Engineer: The target is a heat shock protein DnaJ domain protein from Clostridium: MDPYEALGIERTASEEEIKSKFKEVIEEYAHNQDNTSEQKIQTLRTAYDLIINEELYKEIRALIDSNNFLDAETKLNILNNTNSAEWNYLKGFVLVQKGWYESGLNYLTKATQLEPDNIEYLSGLNKLQTRFIDYIKKYSQKNVQPNSNNVNACGGNNNGSSGGTC

The starting binder is: SSSSLSSTTFSLEEQEENNKQFEELIEELMKKSGGDGFPPRPKDIIKFAKRLANVLSTVLSYISLKSQ

Structure prediction before any mutation:
């Protein structure tokens, strides 16, 4: 999603203009009370968060891309924008990479509920699905350590585990 | 294998096929837990797999309806 298009503002808008436009559009949807008002308000909250915290989200995404999940999660927890689709997506993505599959699924699910037509968020669920399929293949061979709070059998990370990569 | 956000991108058609195969895997696991000499499986694994499949099906259905 392009957050500037979603709010109906120019990319050169000042922070005050962005805040003012956000309040205006939210009030319009709250006034109209149609069936899609809640969904649209949540989409606008995500767009606002992406604009206001643009640099922080760039840092978090860069940390994730460099496999620095600890620092990425720390910044996500400080930001704590639990009603933002982007925040929930990145939080869920990091948890999946750490092998916290059940918690990761909870956050990825919320991201898709907040922004259901986002193809990137769907890719996060697919990555989790792929890891789980690989986990099940190993389970059919022998023993599996099935703990839904920490299902780490196919975690595949910077540990250099080449033979067990999911 | 990189864990980056951009390392894997699936088309919607690939996603639908992957989820269909995943649902078939869940059915196979349910049959094995019901009667074979298969080791006892924690219900949490099957419950998790069903949740994941349901979320994917819901999102794919939503996207499919929007693309009409």
């Amino acid at each position: 999603m392009d957050p500037y298009e979603a709010l109906g503002i120019e990319r050169t808008a000042s922070e005050e203009e962005i805040k003012s436009k956000f309040k205006e559009v939210i009030e319009e949807y709250a006034h109209n009370q149609d069936n899609t008002s809640e969904q649209k308000i949540q989409t606008l909250r995500t767009a606002y968060d992406l604009i206001i915290n643009e640099e922080l989200y760039k840092e978090i995404r860069a940390l994730i891309d460099s496999n620095n999940f600890l620092d990425a999660e720390t910044k996500l927890n400080i930001l704590n924008n639990t009603n933002s689709a982007e925040w929930n997506y990145l939080k869920g993505f990091v948890l999946v990479q750490k092998g916290w599959y059940e918690s990761g699924l909870n956050y990825l699910t919320k991201a898709t509920q907040l922004e259901p037509d986002n193809i990137e968020y769907l890719s996060g669920l697919n990555k989790l699905q792929t890891r789980f399929i690989d986990y099940i293949k190993k389970y059919s061979q022998k023993n599996v350590q099935p703990n839904s709070n920490n299902v780490n059998a196919c975690g595949g990370n910077n540990n250099g585990s080449s033979g067990g990569t999911c | 294998s990189s864990s980056s956000l951009s390392s894997t991108t699936f088309s919607l058609e690939e996603q639908e096929e992957n989820n269909k195969q995943f649902e078939e895997l869940i059915e196979e696991l349910m049959k094995k837990s019901g009667g074979d000499g298969f080791p006892p499986r924690p219900k949490d694994i099957i419950k998790f797999a069903k949740r994941l499949a349901n979320v994917l099906s819901t999102v794919l259905s939503y996207i499919s309806l929007k693309s009409q």

Analyst: All structures and effects here come from computed predictions, not measurements.

Engineer: How does S to E at position 1, with V to T at position 55, stack up against the starting binder?

Analyst: Roughly level in predicted binding, so neither is kept. Position 1 has no stable contact either way. Threonine is shaped much like valine and rests against the same target residues, T109 and L125.

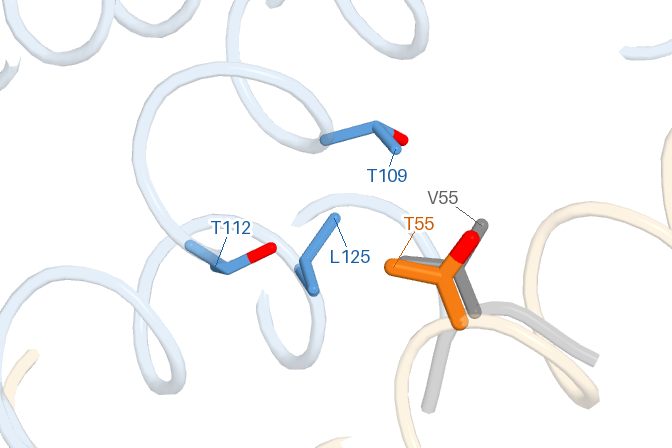
V to T at position 55 beside target T109, T112 and L125, with the old side chain gray, the new one orange and target residues blue. The close-ups each come from a single predicted structure, whose polar contacts are dashed; the text counts only contacts that most of the models share.

Engineer: Does S to D at position 7 weaken binding?

Analyst: No, predicted binding looks unaffected, and the running best stands. This loop serine has no lasting contact, and aspartate only grazes the target's K127 despite their opposite charges.

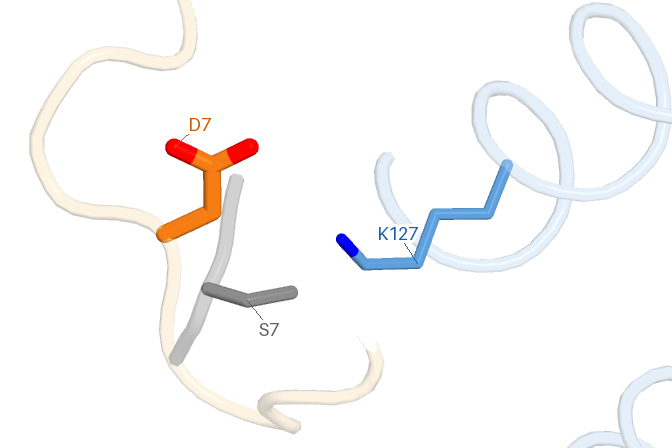
S to D at position 7 near target K127, with the old binder overlaid on the new pose.

Engineer: How does binding shift, if at all, with S to V at position 4 and F to L at position 22?

Analyst: It is predicted to shift downward, so both are dropped. The binder's S4 only brushes the target, whereas its F22 lies against target Q129, F132 and I133. Losing that ring may be costly, but the variant has no reliable pose and the substitutions come together.

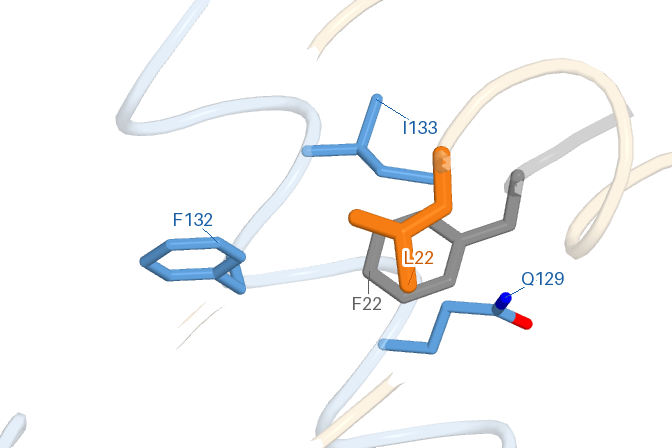
F to L at position 22 beside target Q129, F132 and I133.

Engineer: How would L to K at position 52 and L to F at position 56 change engagement with the target?

Analyst: They weaken predicted engagement and are discarded. The original leucines cover target L105, L125, L128 and Q129. A charge or a bulkier ring may suit this largely nonpolar patch poorly, though the new pose is too uncertain to tell.

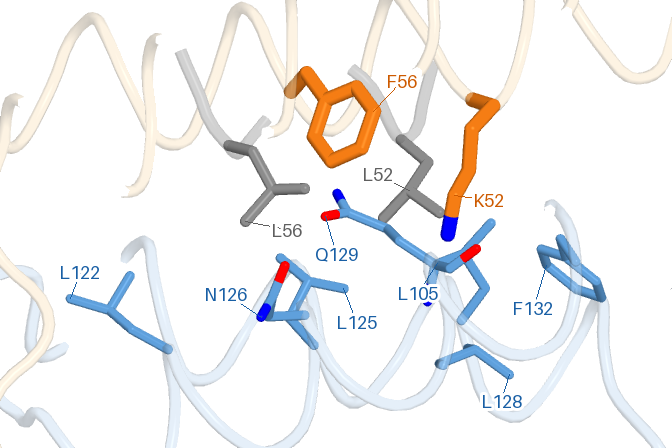
L to K at position 52 and L to F at position 56 among target L105, L125, L128 and Q129.

Engineer: Comment on whether R to E at position 41, with P to I at position 42, favours binding.

Analyst: The pair favours predicted binding and becomes the running best. Neither original residue holds a steady contact, nor does the glutamate, but isoleucine settles against target Y135 and Y139. That nonpolar contact plausibly helps, though contacts also shift elsewhere and neither substitution is tested alone.

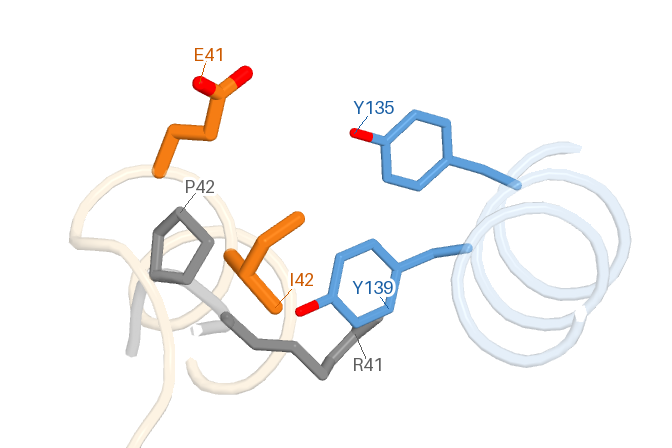
R to E at position 41 and P to I at position 42 near target Y135 and Y139, with the old binder overlaid on the new pose.

Engineer: Is the variant with L to I at position 25 a stronger binder?

Analyst: No, it is predicted to bind about as well and is not kept. Isoleucine retains leucine's contact with target I133 and gives up the one with K137, apparently at little cost.

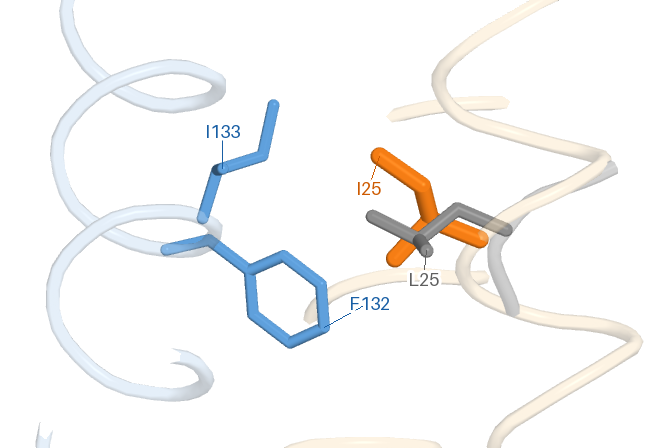
L to I at position 25 near target F132 and I133, with the old binder overlaid on the new pose.

Engineer: How does E to D at position 28, with I to F at position 45, stack up against the running best?

Analyst: About even in predicted binding, so neither carries forward. Neither acid at position 28 engages the target. Phenylalanine keeps isoleucine's contacts with target F132 and Y135 and adds I136, suggesting room for a larger side chain.

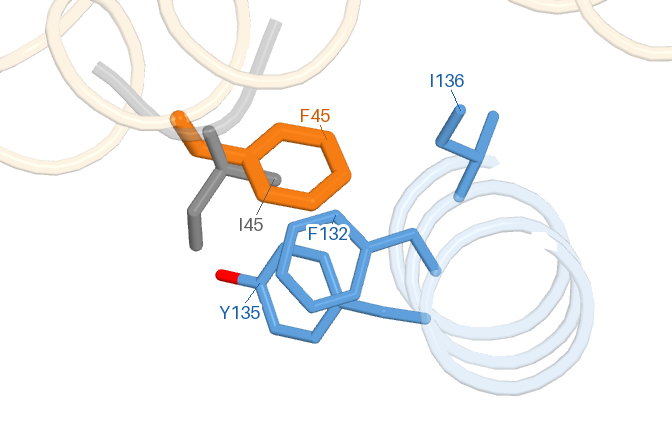
I to F at position 45 beside target F132, Y135 and I136.

Engineer: Does S to G at position 7 weaken binding?

Analyst: No, predicted binding holds steady, and serine stays. In the running best it hydrogen-bonds to target K127, which glycine only skims, so that bond seems dispensable.

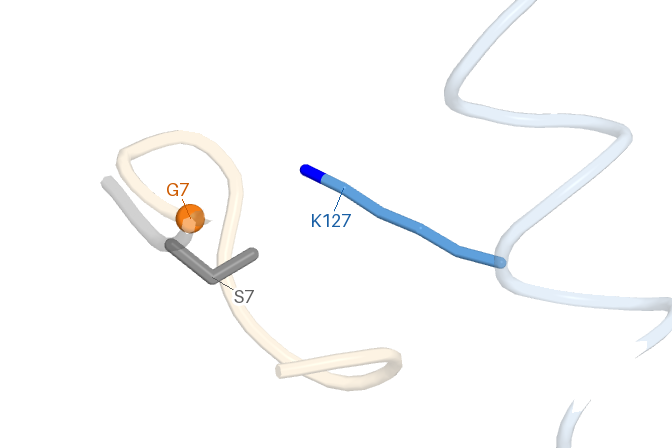
S to G at position 7 near target K127.

Engineer: Can you tell me how binding shifts with F to H at position 10 and L to F at position 52?

Analyst: Downward in the prediction, so both are dropped. Histidine loses phenylalanine's contact with target N126 and its backbone hydrogen bond to S123. The ring at position 52 meets the same target residues as leucine: L105, L125, L128 and Q129. The binder's Q15 and N18 also lose hydrogen bonds, and either substitution could be responsible.

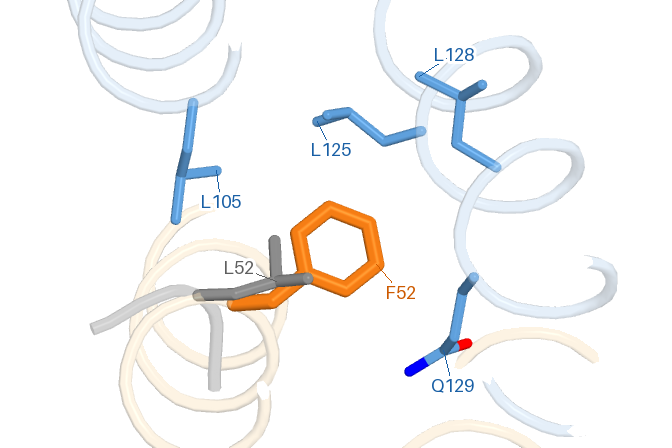
L to F at position 52 among target L105, L125, L128 and Q129.

Engineer: How would F to R at position 48 and L to Y at position 52 change engagement?

Analyst: They weaken predicted engagement sharply and are discarded. The binder's F48 spans target Y101, E102, L105, L128 and F132, adjoining the patch under its L52. No trustworthy pose emerges, but a charge and a bulky, polar-tipped ring plausibly disrupt this hydrophobic core.

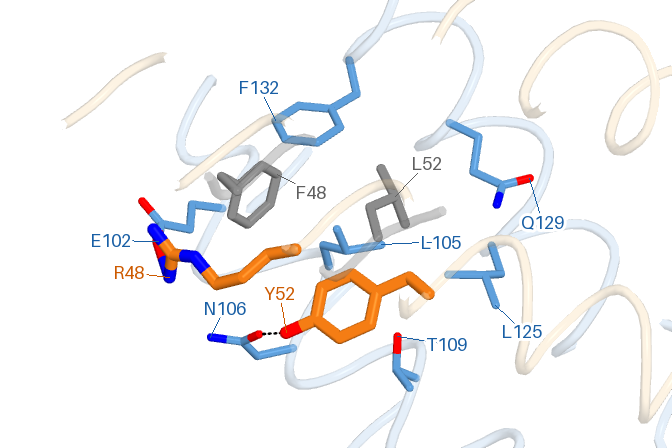
F to R at position 48 and L to Y at position 52 near target E102, L105, L125 and F132.

Engineer: Do S to P at position 6 and L to I at position 29 favour or disfavour binding?

Analyst: Neither, by prediction, so the running best stands. Serine only grazes target D65, while proline lies against F93, S123 and K127. Position 29 trades target Y139 for I136 and S140. The added contacts bring no evident gain.

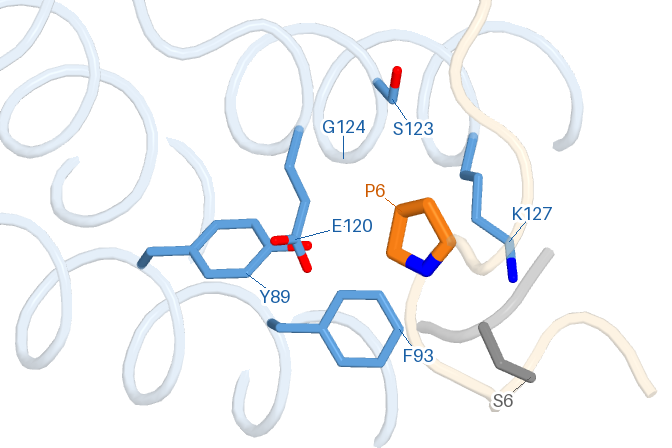
S to P at position 6 near target F93, S123 and K127, with the old binder overlaid on the new pose.

Engineer: Is the variant with P to D at position 39 a stronger binder?

Analyst: Yes, it is predicted to be stronger and becomes the running best. This loop proline hardly reaches target Y139, whereas aspartate hydrogen-bonds to it. The binder's E41 also gains a hydrogen bond to target Y135, and its I45 reaches I136 and Y139. These gains seem to outweigh contacts lost at target I119 and S123.

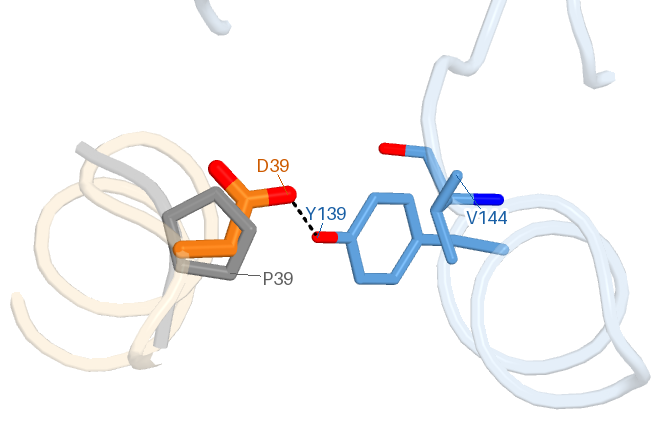
P to D at position 39 near target Y139 and V144, with the old binder overlaid on the new pose.

Engineer: How does I to V at position 45 compare with the running best?

Analyst: It falls behind in predicted binding and is dropped. Valine keeps target F132 and Y135 but loses I136 and Y139. One carbon shorter, it probably underfills the site.

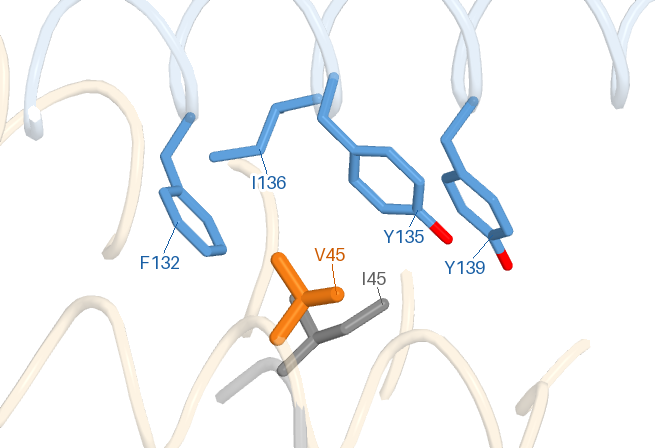
I to V at position 45 beside target F132, Y135, I136 and Y139.

Engineer: Do F to M at position 10 and L to I at position 56 weaken binding?

Analyst: No, predicted binding is about the same, and neither is kept. Methionine still touches target N126, and isoleucine still meets L125 and Q129, so these nonpolar replacements seem to do the same jobs.

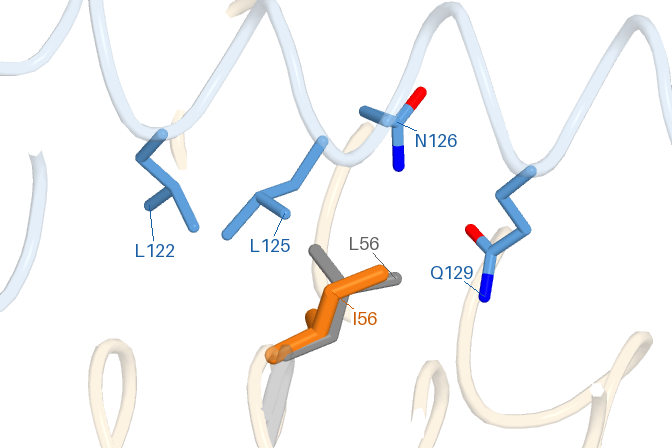
L to I at position 56 near target L122, L125, N126 and Q129.

Engineer: How does binding shift with I to M at position 45 and L to T at position 56?

Analyst: It is predicted to shift upward, making this the running best. Long, flexible methionine keeps target F132, Y135 and Y139, though not I136. Threonine exchanges leucine's packing on target L125 and Q129 for a hydrogen bond to Q129. Binder contacts with target I119 and S123 also return. Either substitution, or both, could explain the gain.

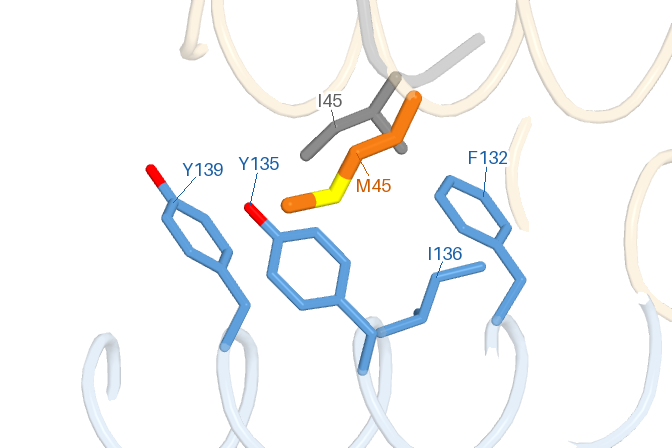
I to M at position 45 beside target F132, Y135, I136 and Y139.

Engineer: How would F to L at position 22, alone, change engagement?

Analyst: It greatly weakens predicted engagement, so phenylalanine stays. The ring rests on target Q129, F132 and I133, which leucine scarcely reaches, and contacts with I119 and S123 disappear too. The broad aromatic side chain appears to anchor the binder's first helix.

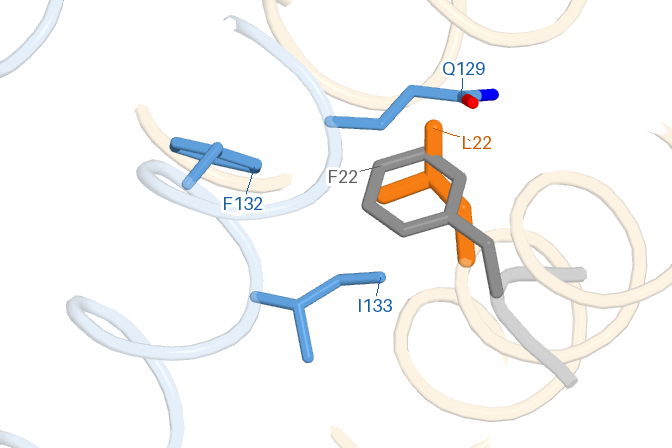
F to L at position 22 beside target Q129, F132 and I133.

Engineer: Comment on whether S to D at position 2 and S to N at position 6 favour binding.

Analyst: They make little predicted difference and are not kept. Position 2 loses a backbone hydrogen bond to target Q97 and only brushes K127. Position 6 goes from grazing target D65 to grazing R61. Both loop positions seem tolerant.

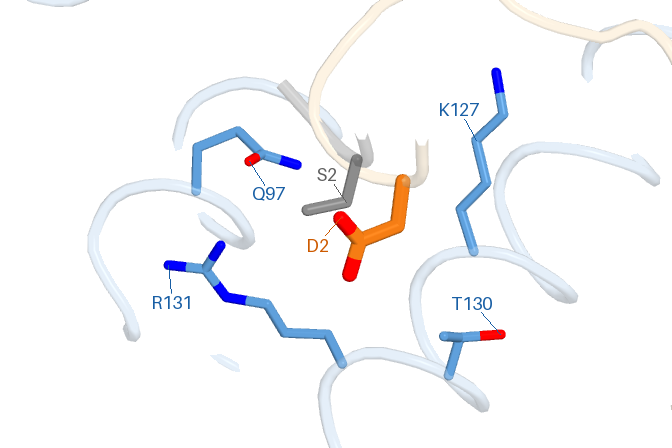
S to D at position 2 near target Q97, K127, T130 and R131.

Engineer: Is the variant with F to L at position 22 and S to L at position 33 a stronger binder?

Analyst: No, it is predicted to be far weaker and is dropped. Leucine at position 22 touches target F132 and I133 but loses Q129, while position 33 stays out of steady contact. Since the change at position 22 is so damaging alone, it is the likely cause.

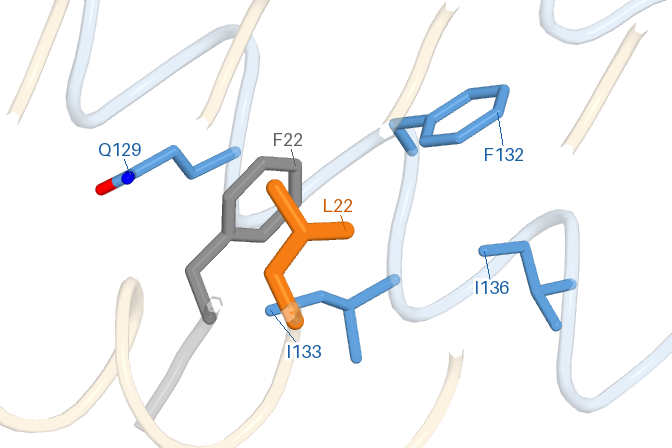
F to L at position 22 near target Q129, F132, I133 and I136.

Engineer: Which design is best overall?

Analyst: The one carrying D39, E41, I42, M45 and T56, predicted to bind far better than the start. Its sequence is: SSSSLSSTTFSLEEQEENNKQFEELIEELMKKSGGDGFDPEIKDMIKFAKRLANVTSTVLSYISLKSQ

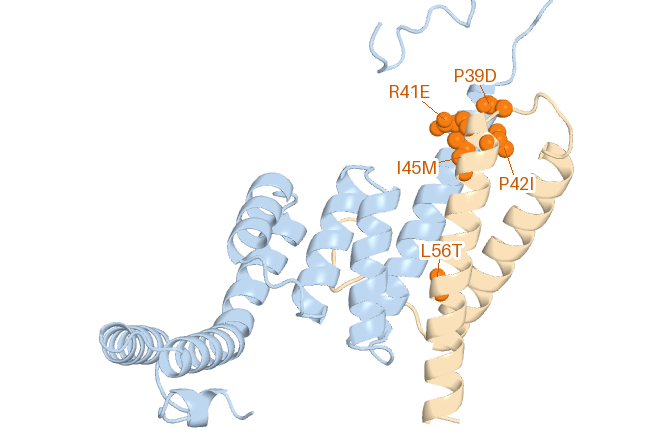
The final complex, with the target pale blue, the binder pale orange and side chains that differ from the start as orange spheres.

Engineer: What does this target want from a binder?

Analyst: The predictions favour a hydrophobic core: binder F22 against target Q129, F132 and I133, and binder F48 and L52 over L105 and L128. Around target Y135 and Y139, they favour a hydrogen-bond acceptor such as aspartate at position 39 and a nonpolar side chain larger than valine at position 45. The binder's E41 with I42, and M45 with T56, are supported only as pairs.

The modelled interface also includes binder L5 in a mostly hydrophobic patch around target Y89 and F93, Q15 hydrogen-bonding to target N126, and R51 in a salt bridge with target E102, though none of these is varied. Binder positions 1, 2, 6 and 7 appear tolerant.

The predictions argue most clearly against leucine at position 22 and valine at position 45. They also disfavour arginine at position 48 and lysine or aromatic rings at position 52, although those appear only alongside other substitutions.